Designing a nanobody against a Leptonema lipoprotein

The surface this nanobody covers is mostly helical, with a short stretch of loop, and mixes hydrophobic side chains with charged and polar ones. It belongs to a putative lipoprotein from Leptonema, and the sequence shown may be just one domain. Every structure and binding outcome here comes from computation, and nothing has been measured.

Target: MARILVLAILTLLFTACHDPVEQKCLKICDKVVQCAASDQGAELQTRVRISCMDGCTIHQADILECYNENMECETLGKCMFNAIMSQY

Starting nanobody: QVQLVESGGGSVQAGGSLRLSCAASGNISSFFAMGWFRQGPGKEREGVASIHIKFKVTYYTDSVKGRFTISQDNAKNTIYLQMNSLKPEDTAMYFCAGGLVLTGPVFLPETYEYWGRGTQVTVSS

Co-folded model of the target and the binder:
């Protein structure tokens, strides 16, 4: 019983300890989907979110240099695109 | 189904200018990015310039910054590449590319689902 409880607690702690980068990117990418795909179906919105999360988790430091919650969609796009493309 | 058709290639002397066009047969409003790639003799295909259709943001590889300008005309479903101050090293087959969902870096060819057949640009010294 104690070993099972300890394993369950460790599993819950591991699952609950999300990467802070992921949490910030979820919020950023929610806004990206709102700006870029709000007029699109759920499948395309999901693909946009996945693409955004991939870029954001790699380039978060550069994105955070320009990002704020109140950005207009065009300014958000410049922030995201410049940060992601600067590596290539 | 979308088809991409390039035009405007040709031969010019170094220091000259060319304007490439890429016309889409379908509606490009669903594309997230379009761009230009090029492949010179004995080289790998490389990205040149990209435009994000939804955000209207542009990016350029370092070797063309200040010389090339990418633009779009949504009314004609077309993107352009204005190439100024051309150099012999710009000689290549130029390809237009487009993607419905941006996955990965904008200058990685695997990011793009649709490709044109290319237009040759030759710059003589």
């Amino acid at each position: 019983m104690a070993r099972i409880l300890v394993l369950a607690i460790l599993t819950l702690l591991f699952t609950a300890c999300h990467d802070p980068v992921e949490q910030k990117c979820l919020k950023i990418c929610d806004k990206v989907v709102q700006c870029a795909a709000s007029d699109q179906g759920a499948e395309l919105q999901t693909r946009v979110r996945i693409s955004c999360m991939d870029g954001c988790t790699i380039h978060q430091a550069d994105i955070l240099e320009c990002y704020n919650e109140n950005m207009e969609c065009e300014t958000l796009g410049k922030c995201m695109f410049n940060a992601i493309m600067s590596q290539y | 189904q979308v088809q991409l058709v390039e035009s405007g290639g040709g031969s010019v002397q170094a220091g000259g200018s060319l304007r490439l066009s890429c016309a889409a047969s379908g509606n490009i409003s669903s594309f997230f990015a379009m761009g230009w790639f090029r492949q010179g003799p004995g080289k790998e295909r490389e990205g040149v310039a990209s435009i994000h259709i939804k955000f209207k943001v542009t990016y350029y590889t370092d070797s063309v910054k200040g010389r090339f300008t990418i633009s779009q005309d949504n009314a004609k479903n077309t993107i352009y590449l204005q190439m100024n101050s051309l150099k012999p090293e710009d000689t290549a087959m130029y390809f237009c590319a487009g993607g419905l969902v941006l996955t990965g870096p904008v200058f990685l060819p695997e990011t793009y689902e649709y490709w044109g057949r290319g237009t040759q640009v030759t710059v003589s010294s």

Residues are numbered sequentially along each chain, with no antibody numbering scheme. Mutations are always in the nanobody, whose binding loops are CDR1, CDR2 and CDR3. Each trial is compared with the parent sequence, the best design up to that point. The first parent is the starting nanobody, which has no reliably predicted position on the target.

What does F55→W/V57→A/V101→I do, enlarging one CDR2 side chain, trimming another and enlarging one in CDR3? Prediction: The variant underperforms in silico, and the parent sequence stays. Neither design settles into a trustworthy pose, so there are no contacts to explain the difference.

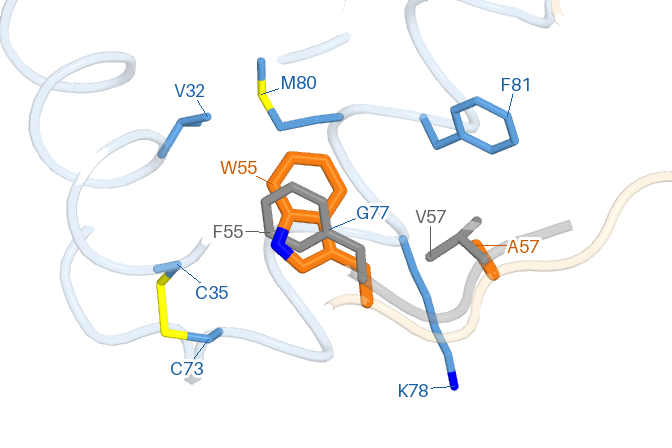
F55→W/V57→A near target V32, C35, G77 and F81, with old side chains in gray, new ones in orange and target residues in blue. Here and below, any dashes link polar atoms that lie close in one sampled model; the description keeps to bonds found in a majority of the models.

How does P105→L fare, replacing a rigid proline in CDR3? Prediction: The mutation is predicted to be neutral and is not kept. Leucine allows the backbone more freedom and adds hydrophobic surface, but the nanobody's placement remains uncertain.

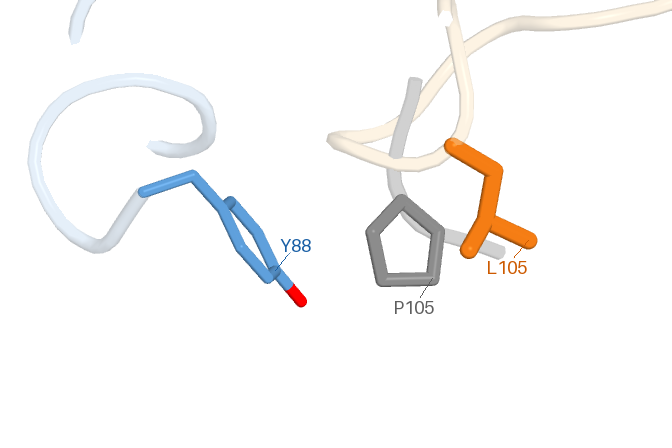
P105→L near target Y88.

What happens with H52→L/L100→F, in CDR2 and CDR3? Prediction: The pair is expected to enhance affinity and becomes the parent sequence. A credible pose now appears, with L52 resting against target F81 and F100 grazing target L44. Leucine plausibly suits an aromatic neighbour better than the more polar histidine does, although the trial cannot divide the credit between the mutations.

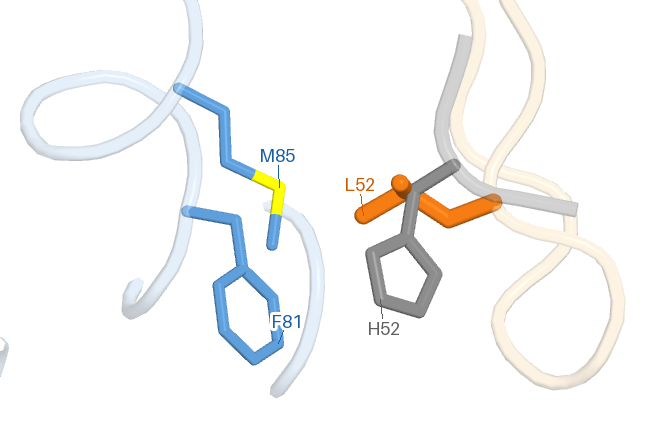
H52→L with target F81 and M85.

What follows from F55→S/F100→M, which exchanges an aromatic ring in each of CDR2 and CDR3? Prediction: A large predicted loss, and the pair is dropped. In the parent, F55 lies across target V32, C35, A36, C73, G77 and F81, whereas F100 only skims target L44. The variant has no dependable pose. Small, polar serine cannot cover that broad nonpolar patch, making it the likelier cause, though it is not tested alone.

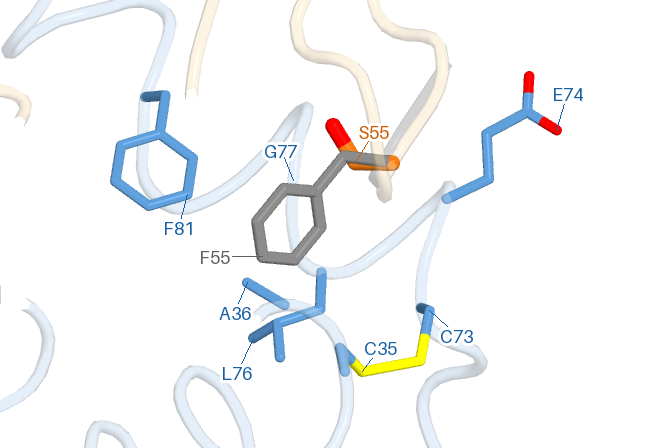
F55→S, overlaid on the earlier design's pose, with target C35, A36, C73, G77 and F81.

How does F32→G/L52→F/L102→E, a mutation in each loop, compare? Prediction: It is predicted to be deleterious and is set aside. Nanobody F32 had packed against target A36, V48 and F81, and L52 against target F81. L102 had touched target M85 while its backbone hydrogen-bonded to target S51. The pose is now uncertain. Removing a ring, crowding target F81 or placing a charge beside methionine could each be responsible.

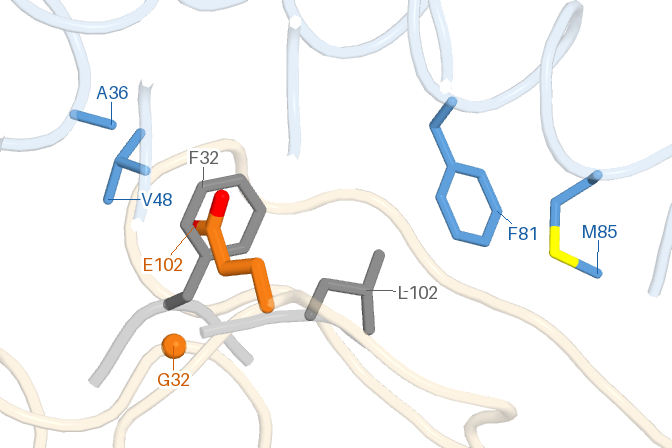
F32→G/L102→E with target A36, V48, F81 and M85.

What about Y59→F/V101→T, which removes a hydroxyl in CDR2 and adds one in CDR3? Prediction: Affinity is expected to fall, so the parent sequence stands. Y59 had hydrogen-bonded to target N82, which phenylalanine's side chain cannot do. V101 had leaned on target R47, and threonine makes that position more polar. Either change might explain why the variant lacks a clear pose.

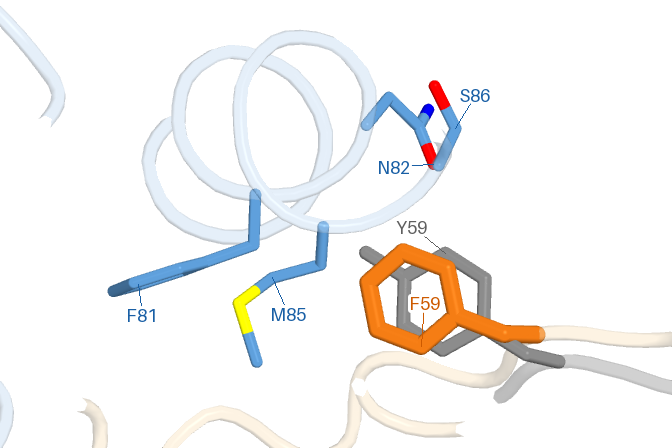
Y59→F with target F81, N82 and M85.

What is the effect of V57→T in CDR2 by itself? Prediction: It underperforms in silico and is discarded. V57 sits against target G77 and K78, and with threonine the pose is no longer reliable. The two side chains are almost the same shape, which suggests that this spot prefers a methyl group to a hydroxyl.

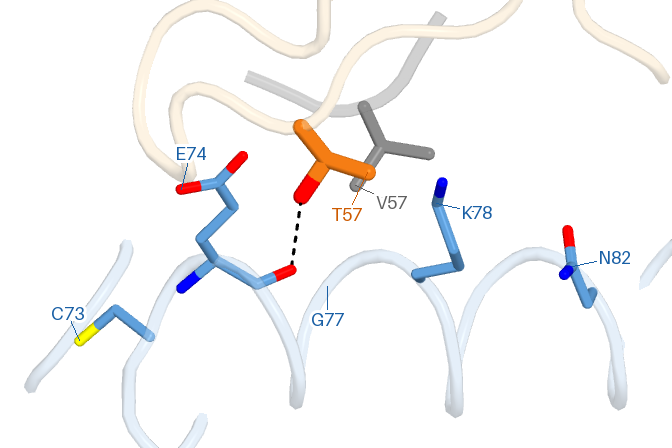
V57→T with target E74, G77 and K78.

What does S30→A do in CDR1? Prediction: No real change is expected, and the parent sequence remains. Serine and alanine both just brush target Q40 and L44, so the hydroxyl appears to contribute little at this edge of the interface.

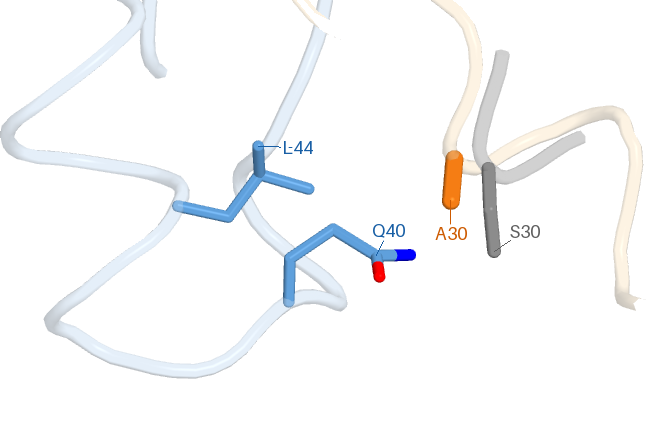
S30→A with target Q40 and L44.

And S30→A/G99→A/F100→L, which combines that mutation with two in CDR3? Prediction: The variant outperforms in silico, and all three mutations enter the parent sequence. A30 keeps its light contacts, and position 99 makes no lasting contact before or after. Leucine, restored at 100, lightly meets target R47 and V48 as well as L44. Since S30→A alone was predicted to be neutral, the gain probably arises in CDR3, from a better-fitting leucine, a loop stiffened by alanine, or both.

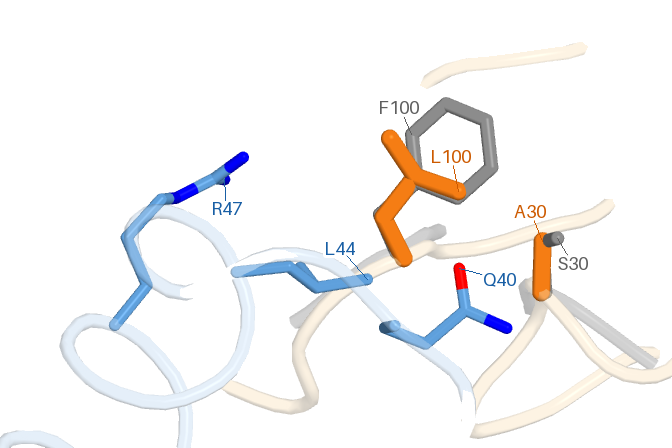
F100→L/S30→A with target Q40, L44 and R47.

How does E113→M in CDR3 turn out? Prediction: It is expected to reduce affinity and is not retained. E113 forms a salt bridge with target R47, while uncharged methionine finds no stable contact. With only one mutation made, the lost charge pair is the natural explanation.

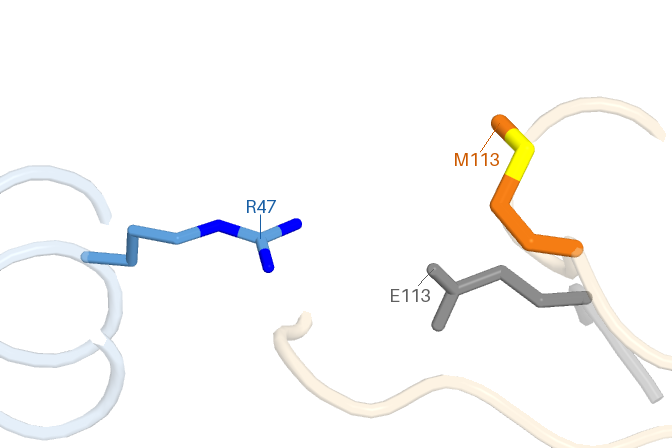
E113→M with target R47.

What comes of L52→F/V101→L, enlarging hydrophobic residues in CDR2 and CDR3? Prediction: The pair is predicted to be strongly deleterious, and the parent sequence is unchanged. L52 had fitted against target F81, and V101 against target R47 and V48, but the variant cannot be placed with confidence. Both positions stay nonpolar, so size or shape is the probable problem at one or both.

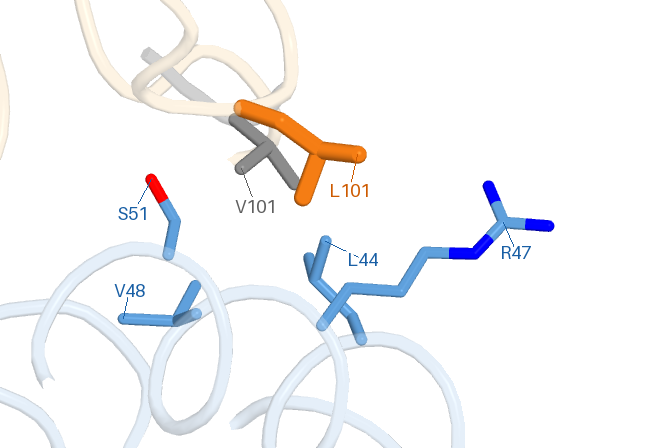
V101→L with target L44, R47, V48 and S51.

How does L52→F/F55→L/V101→Y fare, moving aromatic rings around the same two loops? Prediction: It underperforms by a wide margin in silico and is dropped. The pose again becomes uncertain. Leucine at 55 offers less surface to the patch around target C35 and C73, while the new rings may crowd target F81, R47 and V48. L52→F recurs in these predicted losses, but always with other mutations.

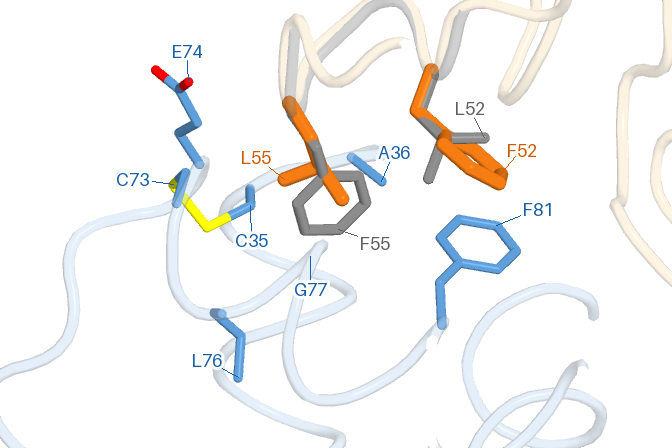
F55→L/L52→F, overlaid on the earlier design's pose, with target C35, A36, C73, G77 and F81.

What happens when F107→D replaces a CDR3 ring with a negative charge? Prediction: A predicted gain, and this variant becomes the parent sequence. Neither residue keeps a steady contact with the target, so the effect seems indirect. Elsewhere, nanobody K56 gains packing and a salt bridge with target E74. V57 reaches target F81, while nanobody F32 and L102 lose touch with it. The nanobody may be seated a little differently, though the contacts do not reveal why.

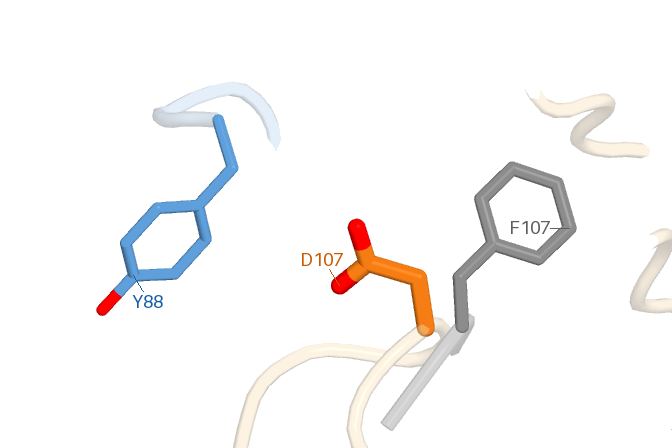
F107→D near target Y88.

What does S29→R/V57→T, in CDR1 and CDR2, do to this parent? Prediction: The pair is predicted to be deleterious and is left behind. S29 had only grazed target A36, D39 and Q40, whereas R29 forms a salt bridge with D39. T57 keeps valine's packing on target G77, K78 and F81 and adds a hydrogen bond to the K78 backbone. However, nanobody K56 loses its salt bridge to target E74. New polar bonds need not add up to a predicted gain, and the result fits the earlier preference for valine at 57.

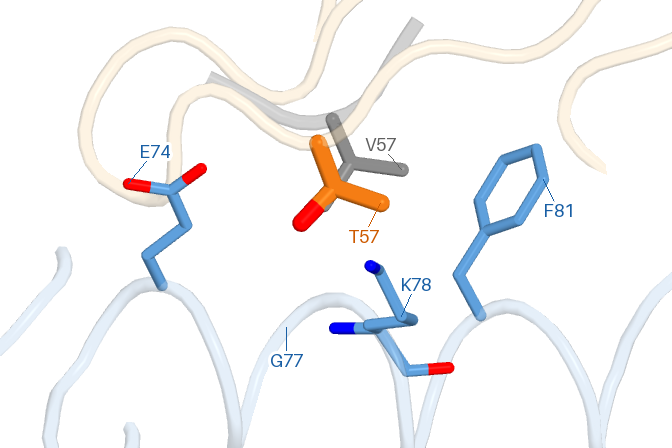
V57→T with target E74, G77, K78 and F81.

What about F32→G/F55→I, replacing phenylalanines in CDR1 and CDR2? Prediction: Affinity is expected to drop sharply, and neither mutation is kept. Nanobody F32 had covered target V32, A36 and V48, next to the patch under F55. No convincing pose remains. Glycine has no side chain and isoleucine lacks a flat face, so together they probably strip away much of the hydrophobic core of the interface.

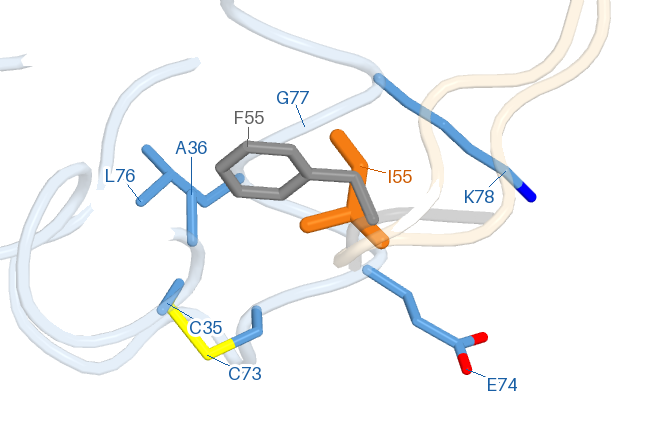
F55→I, overlaid on the earlier design's pose, with target C35, A36, C73 and G77.

How does T103→S/T111→S compare, taking a methyl group from each of two CDR3 residues? Prediction: A large predicted loss, so the parent sequence holds. Position 103 still brushes target S51, and 111 has no persistent contact either way, but nanobody L52 loses its packing on target F81. The local contacts do not explain an effect this big. The branched threonines may help to shape the loop.

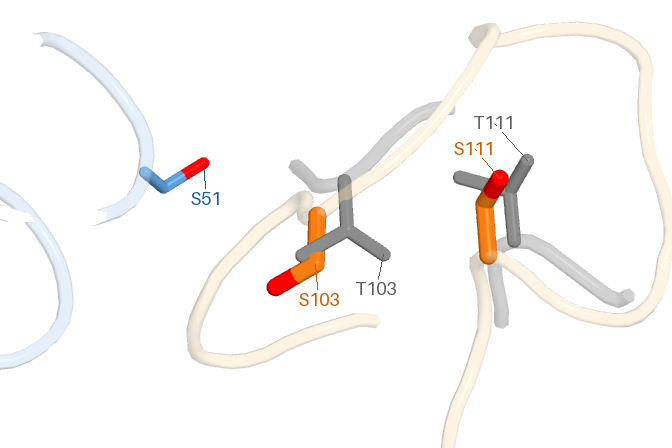
T103→S/T111→S with target S51.

What follows from S29→R/T103→S, in CDR1 and CDR3? Prediction: This combination underperforms in silico and is not adopted. Here R29 forms no salt bridge and only skims target A36, D39 and Q40, as serine did. S103 keeps the faint contact with target S51. The contacts offer no explanation, and neither mutation has been tried alone.

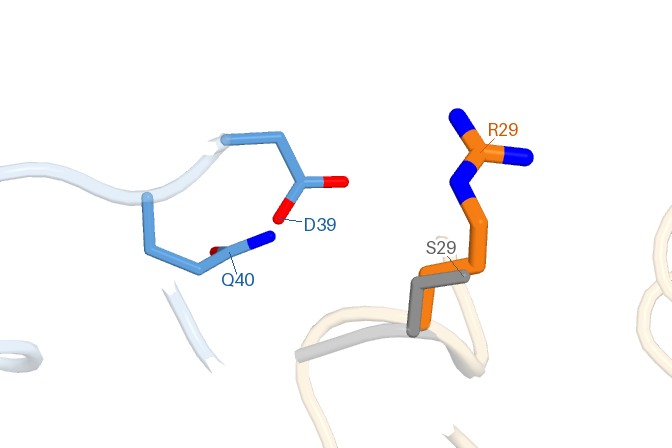
S29→R with target D39 and Q40.

What is the effect of F55→I/L100→F/G104→A, across CDR2 and CDR3? Prediction: It is expected to reduce affinity greatly and is discarded. The variant has no secure pose. It gives up the F55 ring on the target's nonpolar patch and the light contacts of L100 with target L44, R47 and V48. G104 had no steady contact, but alanine could restrict the loop. The result fits a need for phenylalanine at 55 without isolating it.

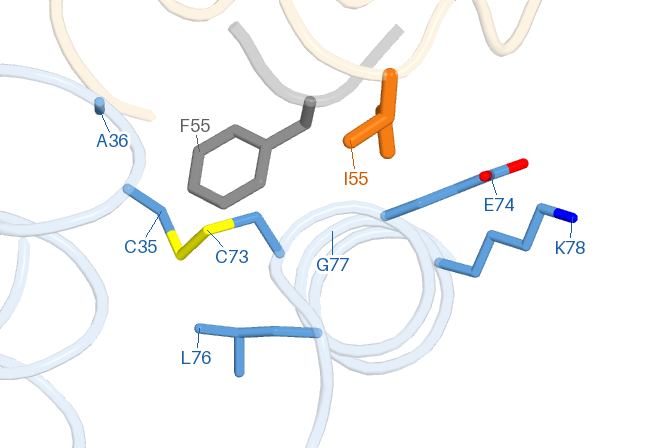
F55→I with target C35, A36, C73 and G77.

The best design overall carries S30→A/H52→L/G99→A/F107→D, with position 100 back at its original leucine. It far outperforms the starting nanobody in silico, and its predicted interface is moderately confident.

Final nanobody: QVQLVESGGGSVQAGGSLRLSCAASGNISAFFAMGWFRQGPGKEREGVASILIKFKVTYYTDSVKGRFTISQDNAKNTIYLQMNSLKPEDTAMYFCAGALVLTGPVDLPETYEYWGRGTQVTVSS

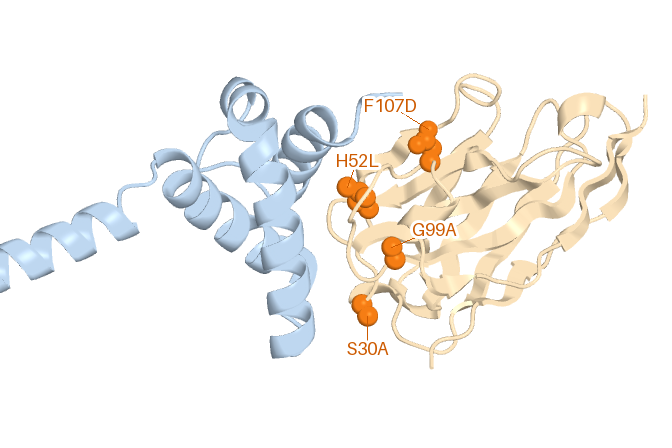
The final complex, with the target in pale blue, the nanobody in pale orange and side chains that differ from the start as orange spheres.

The predictions favor a closely fitted hydrophobic centre. Nanobody F55 covers target V32, C35, A36, C73 and G77, and nanobody F32 adjoins it on target V32, A36 and V48. Target F81 is met by nanobody L52, V57, Y59 and V106, while V101 rests on target R47 and V48. Phenylalanine appears best suited to 32 and 55, leucine to 52 and valine to 57 and 101. Among these, only position 57 was tested alone.

Around that centre, the predictions favor complementary charges: nanobody E113 with target R47, K56 with target E74, and K54 with target D39. Of these, E113 has the most direct support. The backbone of L102 adds a hydrogen bond to target S51, and aspartate is preferred to phenylalanine at 107 despite making no steady contact.

The predicted losses argue against replacing the central phenylalanines, enlarging 52 and 101, making 57 polar or removing the charge at 113. They also advise caution with arginine at 29 and with trimming the CDR3 threonines, since residues that scarcely meet the target may still matter to the modelled fit.